# Mutating a minibinder against a RelE/StbE toxin

The target is a bacterial RelE/StbE replicon stabilization toxin.

Target sequence: MFDFQIAETKNFQKIKQSIDKNVYDKIVNIVYPQLRSNPYFGTNIKKLKGKFEGYYRYRVGNYRLFYLIEDEKVLIVVTDFRHRQNAYG

Starting minibinder: DVKELKDKLNKLKDKLKKMRDTIYKGKESSEESKKSLRRFAKELVDFKQEVVEDYSGVLSKKEYDDFMNNIASMFSDINIYYEYAKKRGQ

Backbone model:
Amino acid sequence: MFDFQIAETKNFQKIKQSIDKNVYDKIVNIVYPQLRSNPYFGTNIKKLKGKFEGYYRYRVGNYRLFYLIEDEKVLIVVTDFRHRQNAYG
Amino acid sequence: DVKELKDKLNKLKDKLKKMRDTIYKGKESSEESKKSLRRFAKELVDFKQEVVEDYSGVLSKKEYDDFMNNIASMFSDINIYYEYAKKRGQ
């Protein structure tokens, strides 16, 4: 398993104040451990192209968690959380 | 043009095999080995994206599944080699 650490941007810190507790609990208890173990590959993981070049997203039900991988720092930077209907707009 | 995609897959497999040998022989520091594996993981993600986006309409279901299984297997190997490199540095 990889040994990545998670950091959350100030934008995400602001967003998480409005996230349902049950959804945020899933992020912290299920998604984050999976990302720490392997942020590159998984059923819910997709590397993005185009205007989101360099971003990855993790599918959380009807939502998408956006993150960057800073390989040299062994760091995952969680940047955004959006409903699938607005995720790429 | 499935043959070109298979050739790319084989090149990735060969590269990972050489990385395994380098890592297990201790020719690099633990940190260098881990860094190389993370860089390779990025290459493997890019290859997966090529298969999914550029070739999915060309590949049969069996061919597509075979590529995905090989990719998953290489990520499993990366995990094994990464754990070895990590433990060697402790």

Every complex described here is a computer model, so the binding outcomes are predictions rather than measurements.

## The target's N-terminus and the face of binder helix 2

Problem: What does E83D, in binder helix 3, do to the starting design?

Solution: Predicted affinity rises. Asp83 keeps the hydrogen bond that Glu83 makes to the backbone of target Met1, and binder Lys86 now bonds to that backbone too. The shorter acid may make room for the lysine. This candidate becomes the parent sequence, the design against which mutations are judged until another surpasses it.

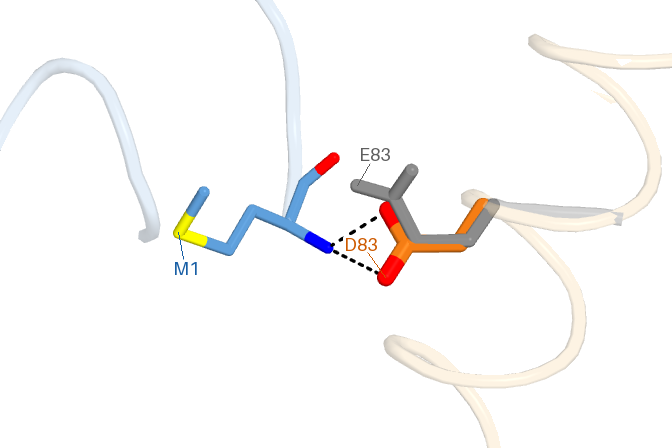
E83D beside target Met1, with the old side chain gray, the new one orange and the target blue. These views use one predicted model apiece and draw its polar contacts as dashes; the text follows the consensus of the predictions, so the two can differ.

Problem: How does V45S, in binder helix 2, fare?

Solution: It is predicted to be deleterious. Val45 rests against target Tyr40 and Lys47. Serine hydrogen-bonds to the Tyr40 backbone but loses Lys47, and binder Lys42 and Lys86 give up their links to the target. The new bond apparently cannot replace valine's nonpolar bulk.

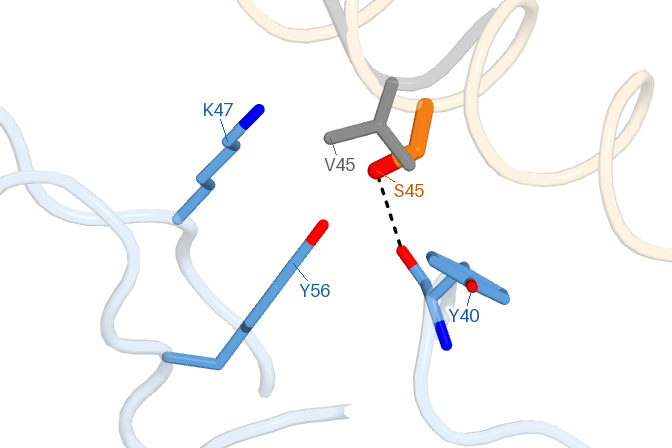
V45S with target Tyr40, Lys47 and Tyr56.

Problem: What follows from Q49V, a turn further along helix 2?

Solution: Predicted affinity holds steady. Binder Gln49 hydrogen-bonds to the backbone of target Lys47 and touches target Lys49. Valine cannot make that bond but lies against both lysines, perhaps an even trade. The parent sequence keeps glutamine.

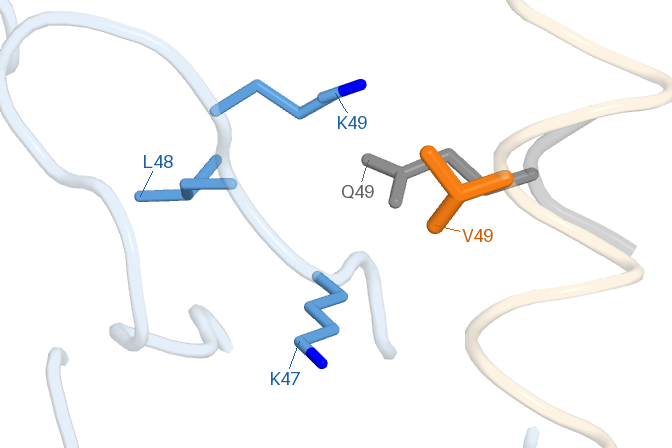
Q49V with target Lys47, Leu48 and Lys49.

Problem: Does R39K, exchanging one basic residue for another in helix 2, matter?

Solution: The mutation is predicted to be neutral and is not kept. Binder Arg39 forms a salt bridge with target Glu72, whereas lysine finds no lasting partner. Binder Lys35 also pairs with Glu72, which may cushion the loss.

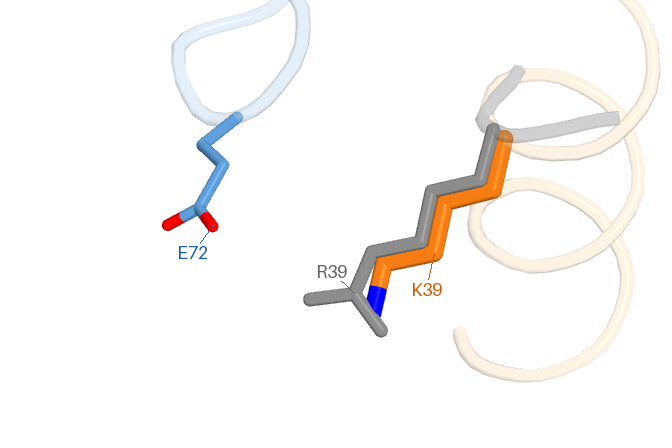
R39K near target Glu72.

Problem: What about the opposite exchange a turn earlier, K35R?

Solution: Predicted affinity is essentially unchanged. Arginine preserves the salt bridge from binder Lys35 to target Glu72 and adds some close contact. Either positive side chain seems to serve, and Lys35 stays.

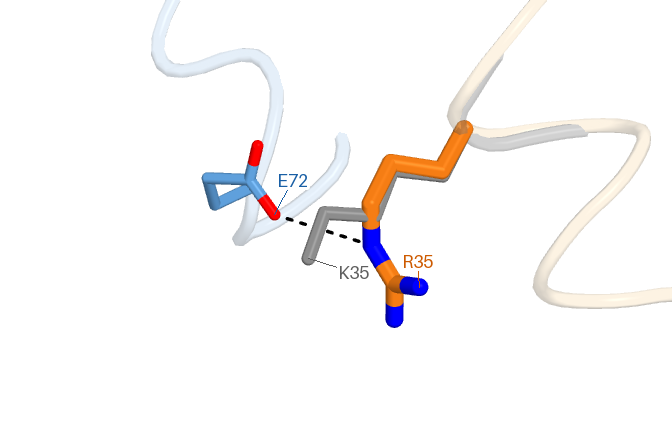
K35R near target Glu72.

## Around target Phe41 and Glu72

Problem: F75D replaces an aromatic ring in binder helix 3 with a small acid. What happens?

Solution: This candidate is predicted to be beneficial. Phe75 lies against target Tyr40 and Phe41. Aspartate gives up Tyr40, still touches Phe41 and hydrogen-bonds to target Asn38. Binder Ala72 leaves Phe41, but binder Leu44 and Val45 now reach it, and binder Asp54 pairs with target Lys49. Removing the ring may let helix 2 settle closer while supplying a polar partner for Asn38. F75D joins E83D in the parent sequence.

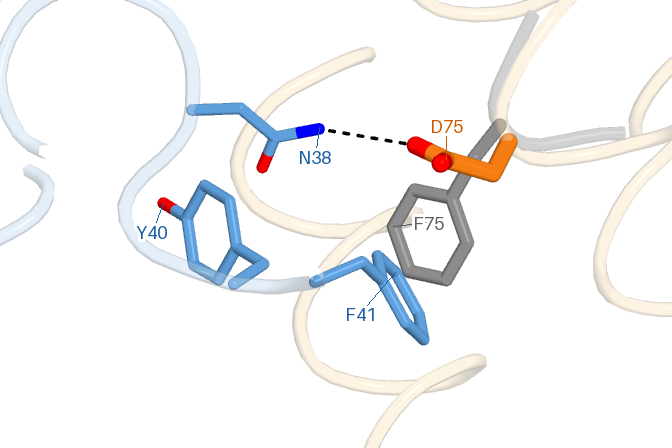
F75D with target Asn38, Tyr40 and Phe41.

Problem: How does the pair V45I/D83K, one mutation in each contacting helix, perform?

Solution: Predicted affinity falls sharply, and the complex cannot be modeled reliably. In the parent sequence, binder Val45 nestles among target Tyr40, Phe41, Lys47 and Tyr56, while Asp83 bonds to the Met1 backbone. Crowding by isoleucine or the charge reversal at 83 could be responsible; this candidate cannot separate them.

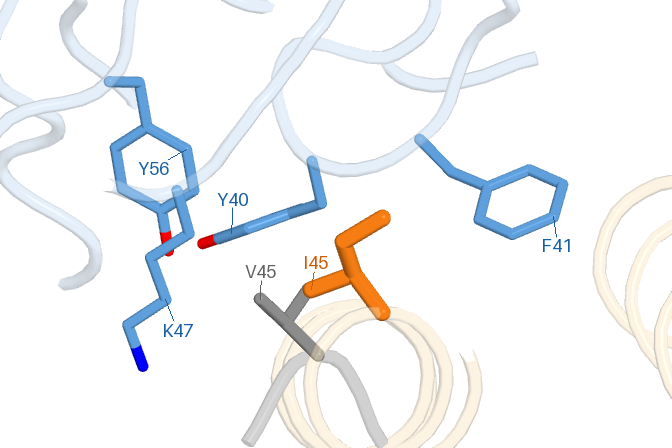
V45I with target Tyr40, Phe41, Lys47 and Tyr56.

Problem: What does R39K do now that the binder carries Asp75?

Solution: Here it is predicted to be strongly deleterious. The salt bridge to target Glu72 gives way to a glancing contact. Binder Lys86 also leaves target Asp3, while binder Lys42 gains target Tyr40. The same bridge was lost harmlessly before, so the contacts do not explain the difference. A mutation tolerated in one background can be costly in another, and Arg39 stays.

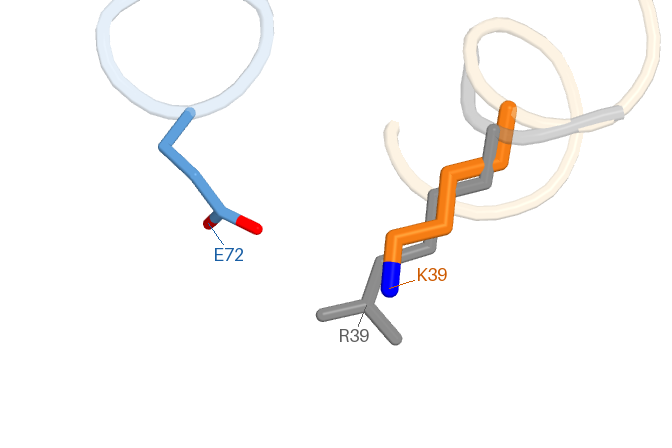
R39K and target Glu72 in the Asp75 background.

Problem: And V45S in this same background?

Solution: Predicted affinity falls steeply. Serine again bonds to the backbone of target Tyr40 and still touches Tyr40 and Phe41, but it loses valine's contacts with Lys47 and Tyr56. Binder Arg38 also loses its hydrogen bond to the backbone of target Asp71. Despite new contacts nearby, serine seems too small and polar to fill this site.

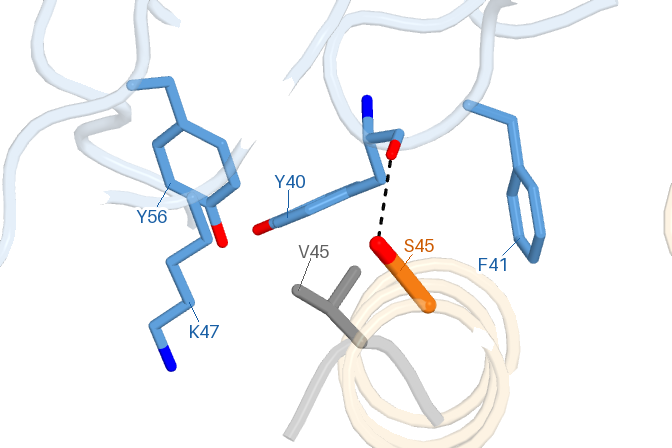
V45S among target Tyr40, Phe41, Lys47 and Tyr56.

## A binder loop and the flanks of the interface

Problem: What is the effect of V58I, in the binder loop after helix 2?

Solution: It is predicted to be neutral. Neither side chain engages the target consistently, so an extra methylene has little to act on. Binder Lys42 picks up contacts with target Tyr40 and Asp71 without evident benefit, and Val58 stays.

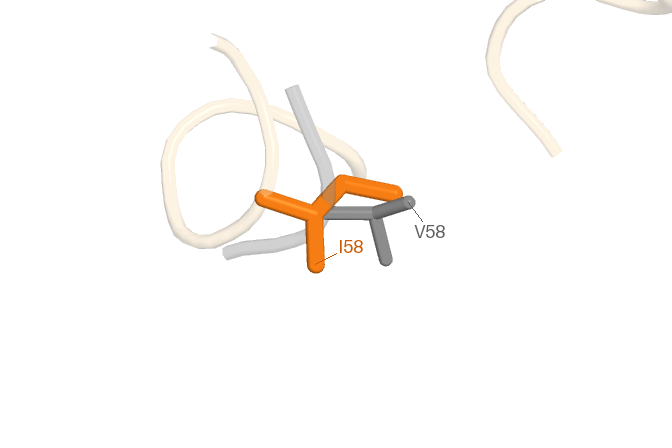
V58I, with no target residue close enough to be drawn.

Problem: How does E53D/I71M, spanning binder helices 2 and 3, compare with the parent sequence?

Solution: A large fall in affinity is predicted, with no trustworthy binding arrangement. Binder Glu53 lies along target Lys49, and the shorter aspartate may not reach as well. Binder Ile71 only grazes target Phe41, though methionine could disturb the binder's own packing. Neither mutation can be singled out.

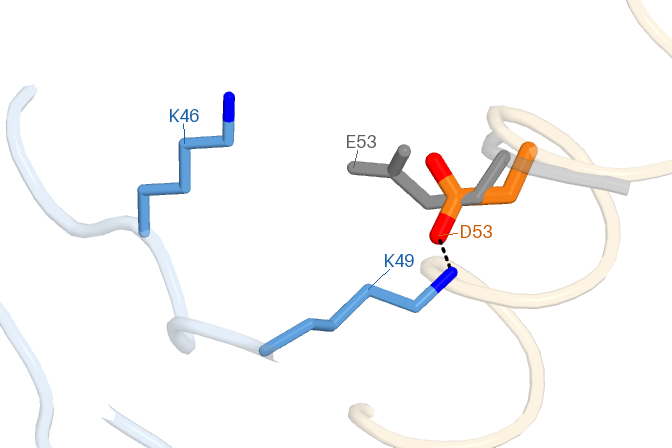
E53D near target Lys46 and Lys49.

Problem: What comes of R38W/Q49I, both in helix 2?

Solution: The pair is predicted to be highly deleterious, and the binder's placement becomes uncertain. Binder Arg38 lies against target Phe2, Phe4 and Val74 and hydrogen-bonds to the Asp71 backbone, a combination that rigid tryptophan may not reproduce. Isoleucine removes the bond from binder Gln49 to the target Lys47 backbone. The earlier tolerance of valine at 49 casts suspicion on R38W, but does not isolate it.

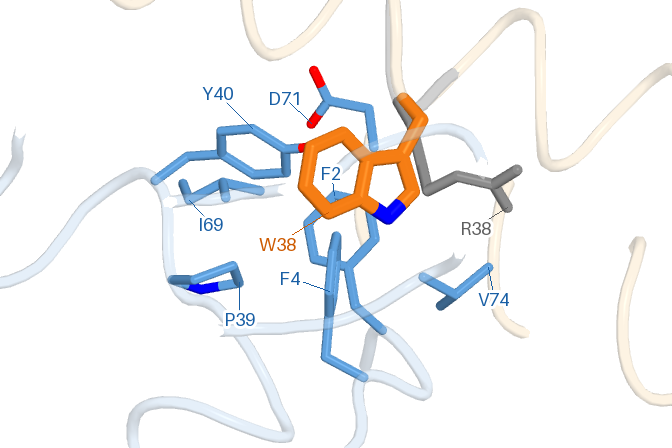
R38W overlaid on the parent's pose, with target residues including Phe2, Phe4, Tyr40, Asp71 and Val74.

Problem: Where does N79E, adding a negative charge to helix 3, lead?

Solution: Predicted affinity falls a long way. Binder Asn79 only brushes target Met1, Phe2, Ser37 and Asn38. Glutamate presses against Met1, as does binder Tyr82, while binder Lys86 loses both its bond to the Met1 backbone and its contact with target Asp3. A longer acid between binder Asp75 and Asp83 may upset this arrangement through crowding or repulsion.

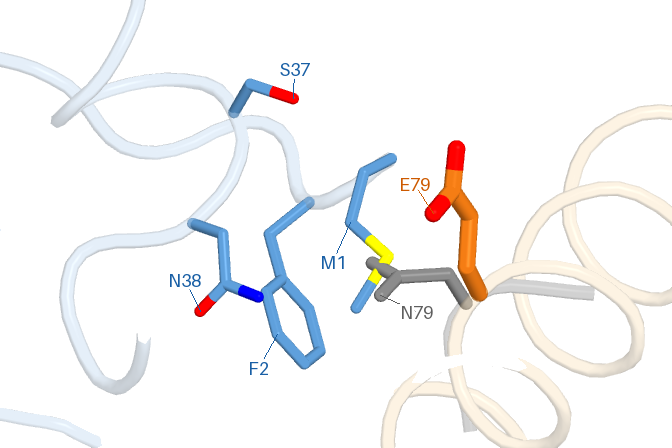
N79E with target Met1, Phe2, Ser37 and Asn38.

## Along binder helix 2

Problem: What results from K42S/V52E, both in helix 2?

Solution: Predicted affinity rises. Binder Lys42 forms a salt bridge with target Asp71, whereas serine only skims Tyr40, Lys47, Tyr56 and Asp71. Position 52 has no persistent target partner before or after. Binder Arg38, however, gains a backbone hydrogen bond with target Tyr40. Serine may permit a closer fit, or glutamate may suit the nearby target lysines from a distance. The credit cannot be divided, and both enter the parent sequence.

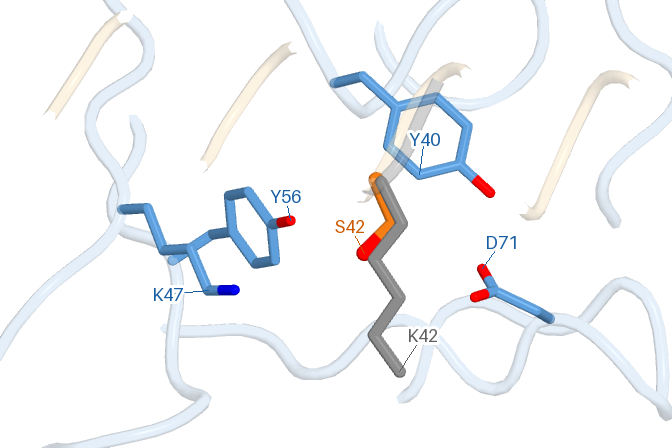
K42S with target Tyr40, Lys47, Tyr56 and Asp71.

Problem: How does V45I behave on its own?

Solution: It is predicted to be severely deleterious. Valine touches target Tyr40, Phe41, Lys47 and Tyr56, but isoleucine retains only Phe41. Binder Arg38 loses its bond with Tyr40, and binder Gln49 and Glu53 slip off target Lys49. The extra carbon probably props the helix away. Together with the serine results, this suggests a site closely matched to valine.

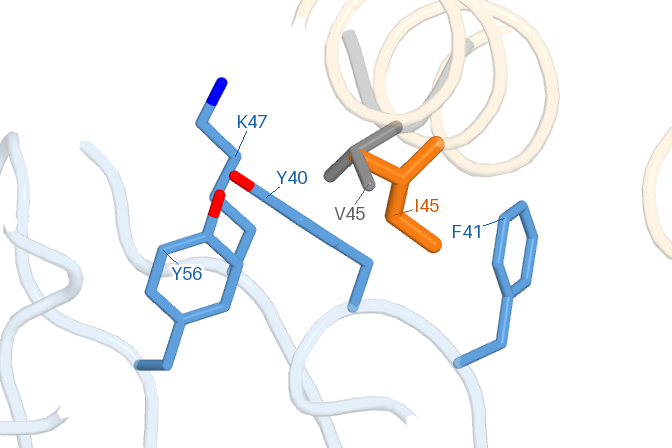
V45I surrounded by target Tyr40, Phe41, Lys47 and Tyr56.

Problem: What does D54T, near the end of helix 2, change?

Solution: Predicted affinity stays about level. Threonine gives up the salt bridge from binder Asp54 to target Lys49, while binder Ile71 gains contact with target Phe41. The bridge may be worth little because binder Glu53 also attends that lysine. Asp54 is retained.

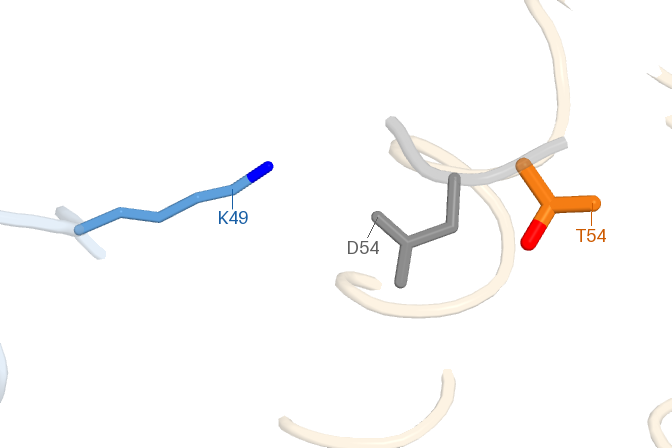
D54T near target Lys49.

Problem: What happens with R38K/D65A, in binder helices 2 and 3?

Solution: Predicted affinity falls heavily, and no dependable model of the complex emerges. Lysine keeps the charge of binder Arg38 but lacks its flat guanidinium group, so it may fail to combine contact with target Phe2, Phe4 and Val74 with bonding to the Asp71 backbone. Binder Asp65 has no regular target contact. That makes R38K the likelier cause, although D65A could affect the fold.

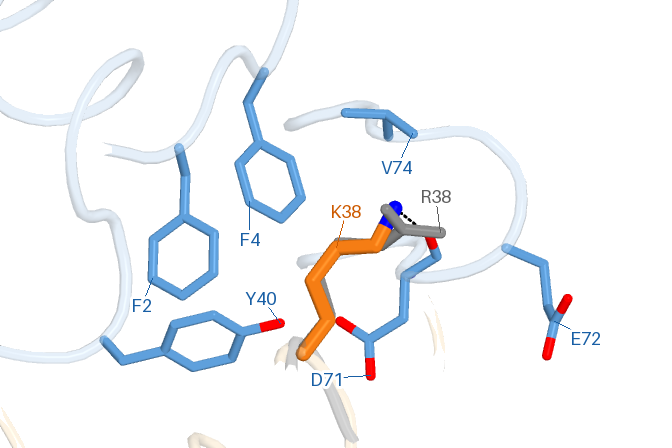
R38K with target Phe2, Phe4, Tyr40, Asp71, Glu72 and Val74.

Problem: How does L44Y, placing an aromatic ring in helix 2, turn out?

Solution: The mutation is predicted to be deleterious. Tyrosine touches target Phe41 as leucine does, but binder Val45 loses target Tyr56, and binder Gln49 and Glu53 lose close contact with target Lys49. The larger ring seems to shift the helix, and contacts gained elsewhere do not compensate. Leu44 stays.

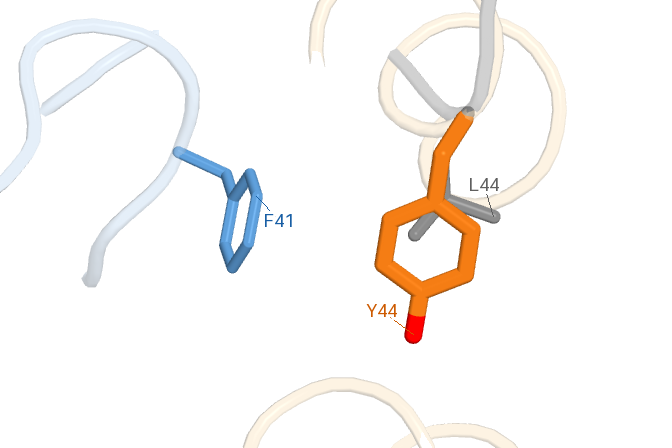
L44Y beside target Phe41.

## What the target wants from a binder

The best design carries K42S/V52E/F75D/E83D. Its predicted affinity is far above that of the start, and its interface is modeled with confidence.

Final sequence: DVKELKDKLNKLKDKLKKMRDTIYKGKESSEESKKSLRRFASELVDFKQEVEEDYSGVLSKKEYDDFMNNIASMDSDINIYYDYAKKRGQ

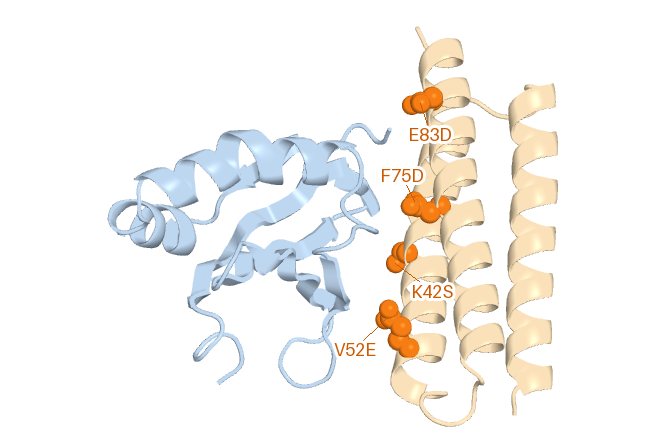
The final complex, with the target pale blue, the binder pale orange and side chains that differ from the start as orange spheres.

At the center, the predictions favor modestly sized nonpolar side chains. Binder Val45 fits among target Tyr40, Phe41, Lys47 and Tyr56, with Leu44 beside Phe41. Binder Arg38 links the target's Phe2, Phe4 and Val74 patch to Tyr40 and Asp71, and looks worth keeping, although it is only ever replaced in paired mutations.

On helix 3, the predictions favor short polar residues: Asp75 for target Asn38, Asn79, and Asp83 with Lys86 at the target Met1 backbone. Binder Ile78 and Tyr82 cover target Phe2, though neither is tested.

Around the rim, charges are complementary. Binder Lys34 meets target Asp3, Lys35 and Arg39 meet Glu72, Asp46 meets Lys47, and Glu53 and Asp54 meet Lys49. These bridges are not equally valuable: the models favor keeping Arg39, tolerate losing Asp54, and prefer Ser42 with Glu52 despite the loss of a bridge.

The predictions argue against serine or isoleucine at binder position 45, aromatic bulk at 44 or 75, and glutamate at 79. They also favor rechecking a seemingly harmless mutation whenever the parent sequence changes.